Designing a helical minibinder against ribosomal protein bL9

The site on bacterial large ribosomal subunit protein bL9 poses a problem of mixed chemistry. A few leucines and an isoleucine offer greasy surface, but they lie among arginines, lysines and acidic residues. A binder has to cover the nonpolar parts while leaving the charged groups with either a partner or access to water.

The target sequence is: MKNQLLLLDDVDGVGRSGDIVSVKPGFARNFLFPQKKAIIAEKHLVRLQERLKEERTKKAVTDKKDAVALAKELVGKVLKTQVKIDAEGHMYGSVSAQDVVGFFKDQLNIVLDRRNVILPKGIKKIGVHEVELKLKEGVPAKITIEIAPEEKTGG

The starting binder, 77 residues forming two helices, is: SKEERMERLEILRSELQERKEELEKEKEKYLQEIVNAEDDEDLDKAISKFLKVKESLRILEGIEARIEVLIEKLEQQ

In silico complex, binder last:
Amino acid sequence: MKNQLLLLDDVDGVGRSGDIVSVKPGFARNFLFPQKKAIIAEKHLVRLQERLKEERTKKAVTDKKDAVALAKELVGKVLKTQVKIDAEGHMYGSVSAQDVVGFFKDQLNIVLDRRNVILPKGIKKIGVHEVELKLKEGVPAKITIEIAPEEKTGG
Amino acid sequence: SKEERMERLEILRSELQERKEELEKEKEKYLQEIVNAEDDEDLDKAISKFLKVKESLRILEGIEARIEVLIEKLEQQ
């Protein structure tokens, strides 16, 4: 039998609300159904699917406008951090995409997802860096990050 | 005072969680009405209620996230 599901919510890696998907039975049983994220697709649910797609479309328009506004707001803004360096000026680690998400939350009160930050390799050098973002609906943005050597305290 | 602000935030968080639980119960109720609807009018009404609850939940979750950030920052002071 066909085991197709109607998504009631966006599910990462699976689809968006209103999509008809086919997934492994264990994933449906252990994740989608208990969290009420999907139901078995049936013919009488076509109107629900249509409404979910309509709401998804309206949300996408709003999300894109909001993402464009956010991208404009970030112009000229700088995230700042201090890192420890060795005697030769090298960072002991790197600034990762998750670190950047933290900087947005702590310094700008903006909540982003790790996937919004396009940083495949962590930043390993001090200085000023531009980091690319992919906001909702694929809207591109950039943020400037200033990485400075940590000031020694005491003395 | 920091203690008074923390108490207010915790009360608000608790009230939002309670409302969120109520909306989740309503969401399930309307989903069952969608699944069990016998005509198009009942179906359309149930769908509208379900989508309204989904939107209300989305809004509450956003407010909850902001409250969690404020609590975290206050604890760091």

All structures here, and every gain or loss in binding, come from computation and have not been checked by experiment. Each design is built on the best one so far and compared with it. I call that one the reference, and at first it is the starting binder. Swaps are always in the binder.

The first design, E24->Q, is predicted to be neutral. Position 24 is on helix 1, and neither the acid nor the amide keeps a steady contact with the target. Elsewhere, binder K54 gains a salt bridge to target E55, while the binder's own E55 comes close to that same acid. These may offset each other. The reference is unchanged.

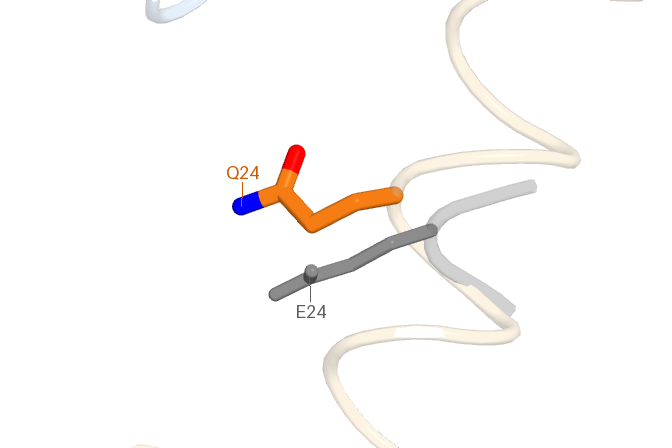
The E24->Q site, with no target residue near enough to draw; close-ups show the old side chain in gray, the new one in orange and target residues in blue. Here and below, any dashes link polar atoms that lie close in one sampled model; the text follows the consensus of the predictions, so the two can differ.

K54->L with K73->Q is expected to be a much weaker binder. Both lysines are on helix 2. K54 hydrogen-bonds to the backbone of target L8 and forms a salt bridge with D9, while K73 rests against target D106 and hydrogen-bonds to N109. The variant has no reliable modelled pose. Leucine can make neither polar interaction of K54, which is a plausible cause, but the swaps cannot be separated. Both are dropped.

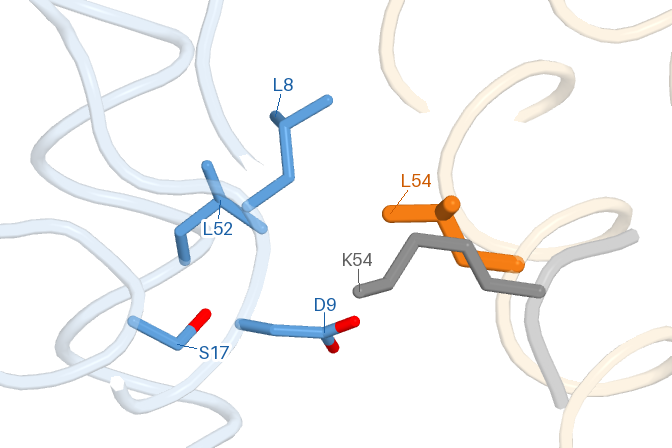
K54->L, shown with target L8, D9, S17 and L52.

For I34->F with K73->L, the predicted effect is strongly negative. I34, on helix 1, normally leans on target L48, and a phenyl ring may be too bulky there. Leucine at 73 also gives up the ability to hydrogen-bond to target N109 through its side chain. No dependable pose emerges to tell these explanations apart, and neither swap is kept.

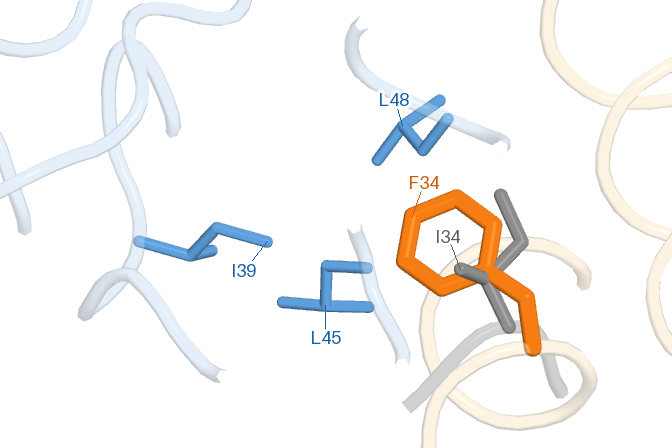
I34->F laid onto the earlier design's pose, with target I39, L45 and L48.

L43->M with E72->Y is predicted to be beneficial. At the start of helix 2, L43 touches only target R47, whereas the longer, flexible methionine also reaches H44. Binder D40 now settles against R47 too. At the far end of the helix, E72 trades its salt bridge with target K105 for a tyrosine lying against that lysine. Arginine and lysine have long hydrocarbon stems, so covering them may explain the gain, though neither swap can claim it alone. This becomes the reference.

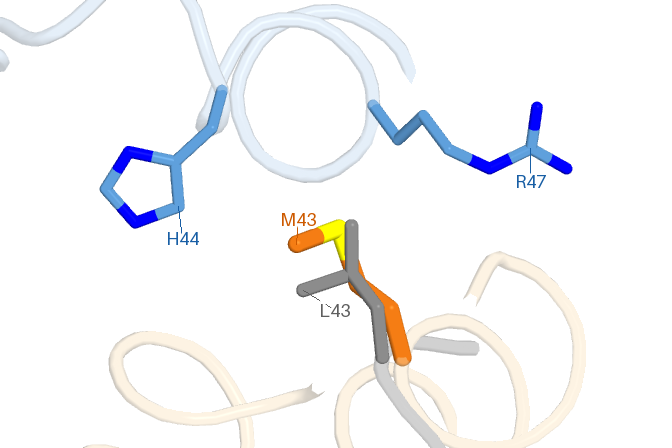
L43->M, shown with target H44 and R47.

V69->L is expected to give a stronger binder. Valine at this helix 2 position contacts only target K105. Leucine keeps that contact and extends to N109 and V111. Since this is a lone swap, the gain belongs to it, probably through fuller coverage of the patch, helped perhaps by leucine's greater liking for helices. L69 joins the reference.

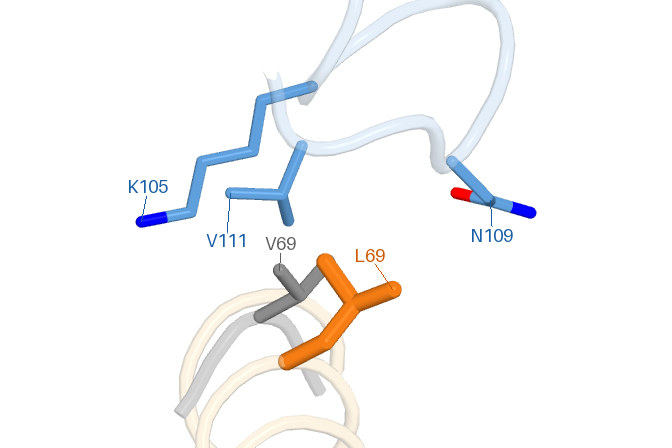
V69->L, shown with target K105, N109 and V111.

D40->E with K73->L is predicted to be neutral. D40, near the start of helix 2, lies against target R47, which the longer glutamate only grazes. K73 hydrogen-bonds to target N109 and the backbone of D106, and leucine replaces this with simple contact against N109. Those hydrogen bonds seem dispensable in this background, which shifts suspicion for the earlier I34->F and K73->L result toward the phenylalanine. The reference stays.

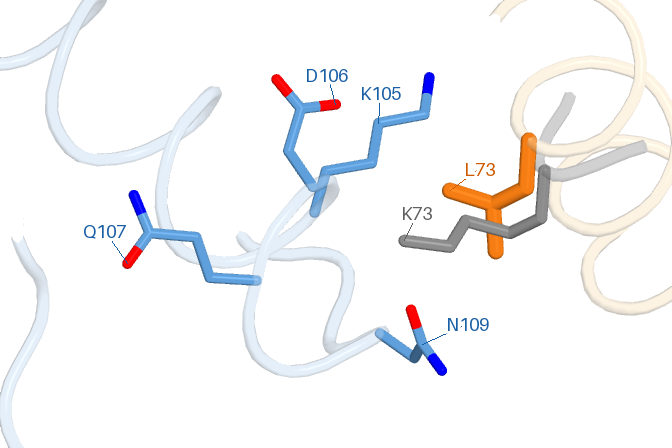
K73->L, shown with target K105, D106, Q107 and N109.

The predicted effect of I47->M with L69->I is negative. Methionine at 47, on helix 2, meets the same target residues as isoleucine: R47, L48 and R51. Isoleucine at 69 keeps target K105 and V111 but loses N109, while binder K73 gains contact with D106. The shorter reach at 69 fits the valine result, although a floppier side chain at 47 could also carry a cost. Neither is retained.

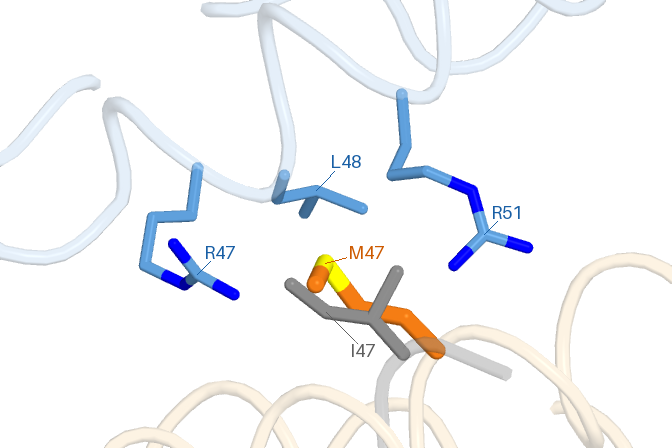
I47->M, shown with target R47, L48 and R51.

F50->V with Q76->R is predicted to be strongly deleterious. F50, on helix 2, spans target L8 and L48, and Q76, near the C-terminus, just brushes target D106. The variant cannot be placed with confidence. I suspect that valine leaves a gap over the leucines, but the arginine is not tested alone. Both are discarded.

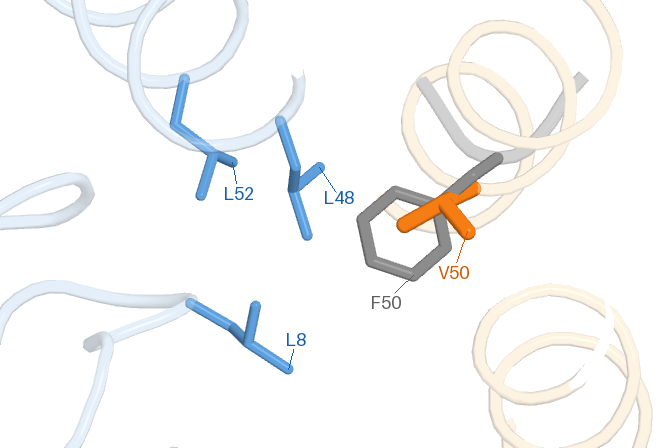
F50->V, shown with target L8, L48 and L52.

I47->L with L51->I is expected to be a far weaker binder, even though the atoms are merely rearranged. Leucine at 47 holds target L48 and R51 but loses R47. One turn along helix 2, L51 lies against target R51, whereas isoleucine only skims target E55. Binder L31 also loses target L8. Branching apparently matters in this region, and a poor fit can spread to the other helix. The reference is unchanged.

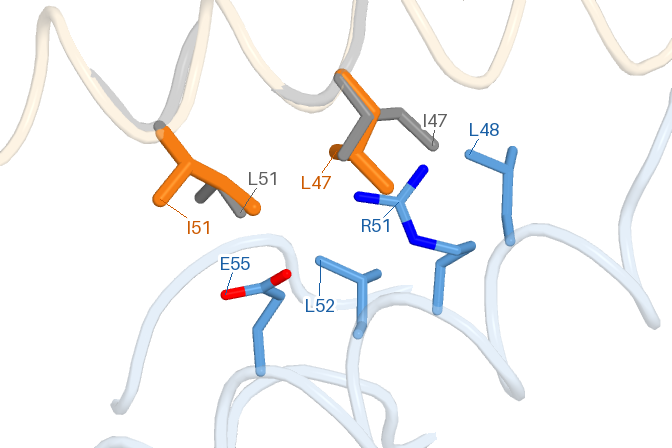
I47->L and L51->I with target L48, R51, L52 and E55, the old binder laid onto the new pose.

V35->A is predicted to be deleterious. V35, at the end of helix 1, makes a backbone hydrogen bond to target H44, but alanine is left scarcely in contact with it. The salt bridge from binder E28 to target K36 also disappears. Alanine has the same backbone groups, so the valine side chain presumably helps hold this end of the helix in position. V35 stays.

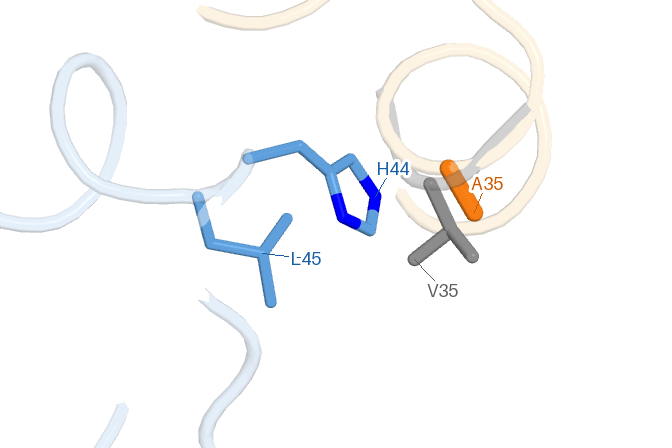
V35->A, shown with target H44 and L45.

For L31->I with I34->F, both on helix 1, the predicted effect is negative. Position 31 keeps target L8 but exchanges I39 for K36, and F34 still meets L48. The surroundings shift: binder M43 loses target H44, F50 loses L48, and K54 leaves D9 for target S17 and E55, while binder K27 moves against K36. Both designs containing F34 fare worse, which suggests crowding, though it is never tested alone. The pair is dropped.

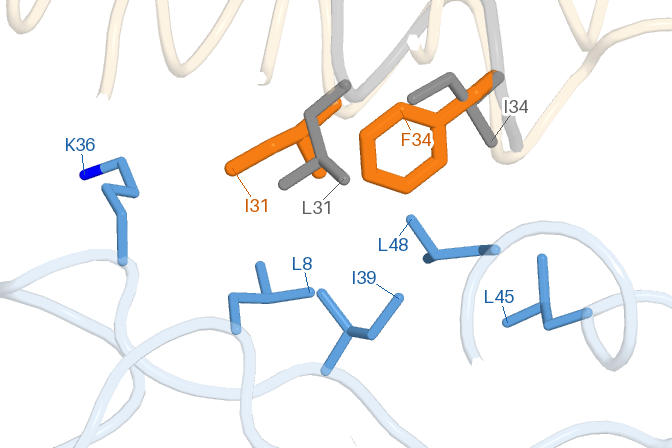
L31->I and I34->F, shown with target L8, K36, I39, L45 and L48.

R58->T is predicted to be neutral. The helix 2 arginine lies alongside target K59, while threonine has no lasting target contact. Contact between two positively charged side chains may be worth little to begin with. The reference keeps R58.

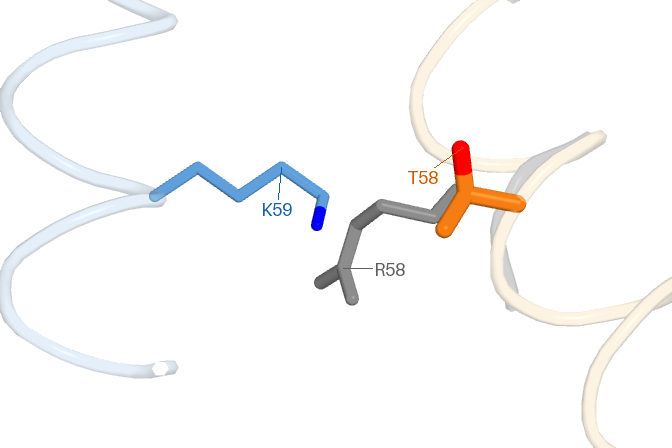
R58->T, shown with target K59.

V35->Q with S48->Y is expected to give a much weaker binder. V35 provides the backbone bond to target H44, and S48, on helix 2, lightly touches target R51. With no trustworthy pose, I can only guess that glutamine unsettles the end of helix 1 or that tyrosine lacks room. Neither is carried forward.

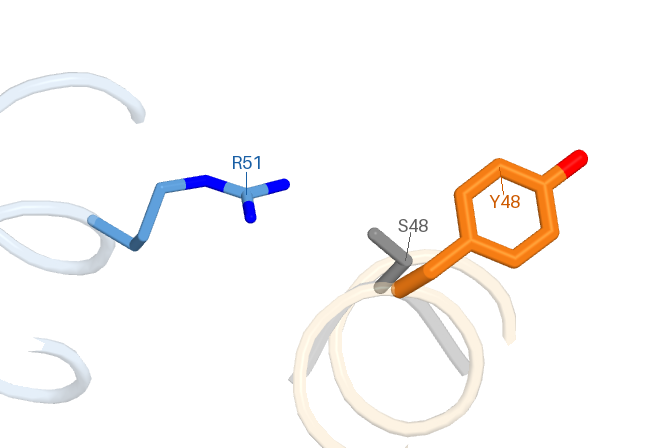
S48->Y laid onto the earlier design's pose, with target R51.

E28->S with D44->E is predicted to be strongly deleterious. On helix 1, serine gives up the E28 salt bridge and hardly reaches target K36. On helix 2, the longer acid at 44 switches its salt bridge from target R47 to R51. Binder D40 and M43 both lose R47, and Y72 loses target D106. Keeping a charge evidently need not keep its partner, though the loss at 28 may matter as much. The reference stands.

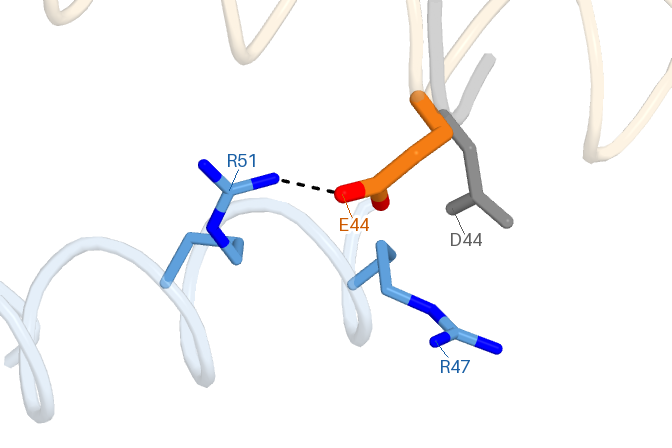
D44->E, shown with target R47 and R51.

The predicted effect of V35->T with I47->Y is strongly negative. Threonine has valine's shape but brings a hydroxyl to the position that bonds to target H44. Tyrosine puts a large ring where isoleucine nestles among target R47, L48 and R51. Crowding is plausible, but the modelled pose is too uncertain to show it. Both are dropped.

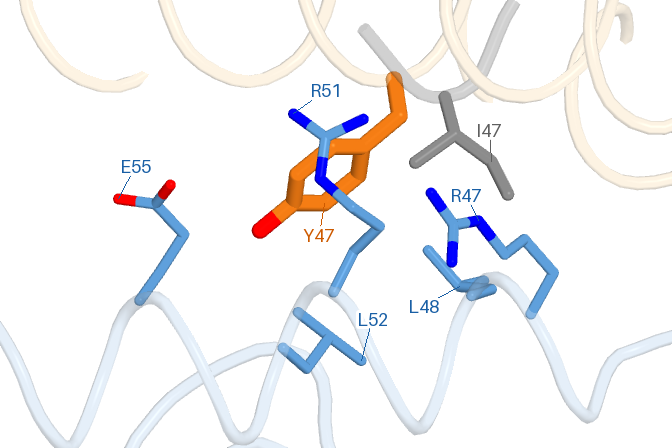
I47->Y, shown with target R47, L48, R51, L52 and E55.

K73->H is predicted to make no real difference. Histidine keeps the hydrogen bond to target N109, lies against D106, and bonds to the backbone of K105 in place of that of D106. Like the neutral leucine design, this suggests a tolerant position. K73 remains.

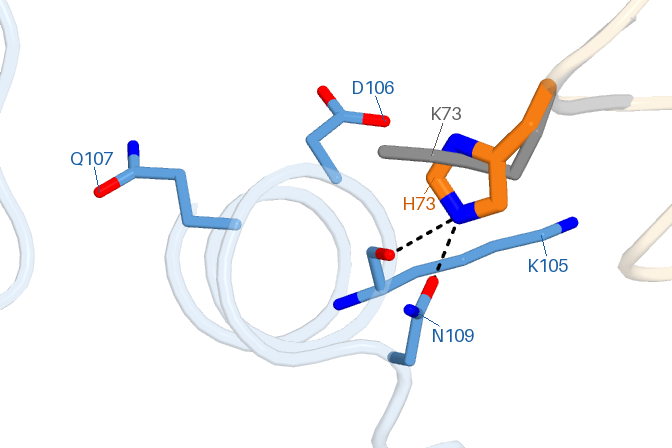
K73->H, shown with target K105, D106, Q107 and N109.

K27->R with E55->R is expected to be a stronger binder. On helix 1, K27 makes only glancing contact with target D9 and K36, whereas arginine forms a salt bridge with D9 and hydrogen-bonds to the K36 backbone. On helix 2, binder E55 sits near target E55, acid beside acid. Arginine lies against that target glutamate and forms a salt bridge with it. Both changes make chemical sense, and their shares of the gain are unknown. This becomes the reference.

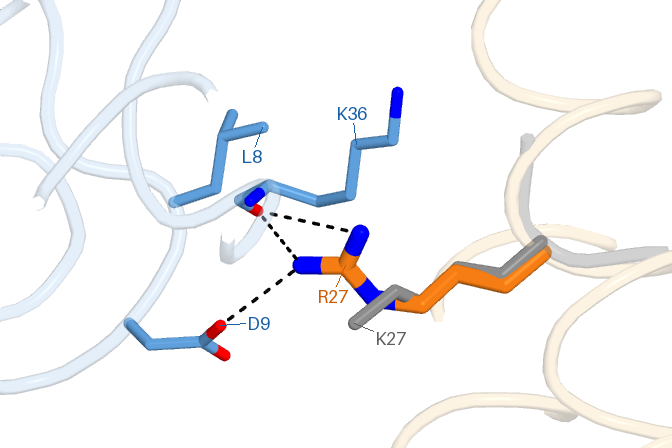
K27->R, shown with target L8, D9 and K36.

That design is the best overall, carrying K27->R, L43->M, E55->R, V69->L and E72->Y. It is expected to be a much stronger binder than the start, and its interface is predicted with confidence.

Its sequence is: SKEERMERLEILRSELQERKEELEKEREKYLQEIVNAEDDEDMDKAISKFLKVKRSLRILEGIEARIELLIYKLEQQ

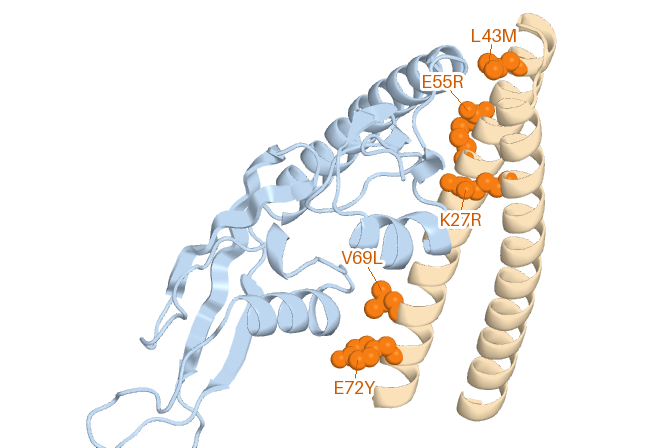
The final complex, with the target in pale blue, the binder in pale orange and side chains that differ from the start as orange spheres.

For this target, the predictions favor a closely fitted nonpolar center: binder L31, I34, I47, F50 and L51 over target L8, I39, L48 and the stems of R47 and R51. They favor valine at 35 and methionine at 43 beside target H44, and a second patch where binder L69 and Y72 cover target K105, with the leucine reaching N109 and V111. Around these, they favor matched charges: binder R27 and K54 at target D9, R55 at target E55, D40 and D44 at target R47, and E28 near target K36. Binder positions 24, 58 and 73 look tolerant of the replacements tried.

The predictions argue against shrinking V35 to alanine. With less certainty, because the swaps came in pairs, they also disfavor new aromatic rings at 34, 47 or 48, a small residue at 50, exchanging leucine and isoleucine in the center, and removing or lengthening the charged side chains at 28, 44 and 54 in the ways tried here.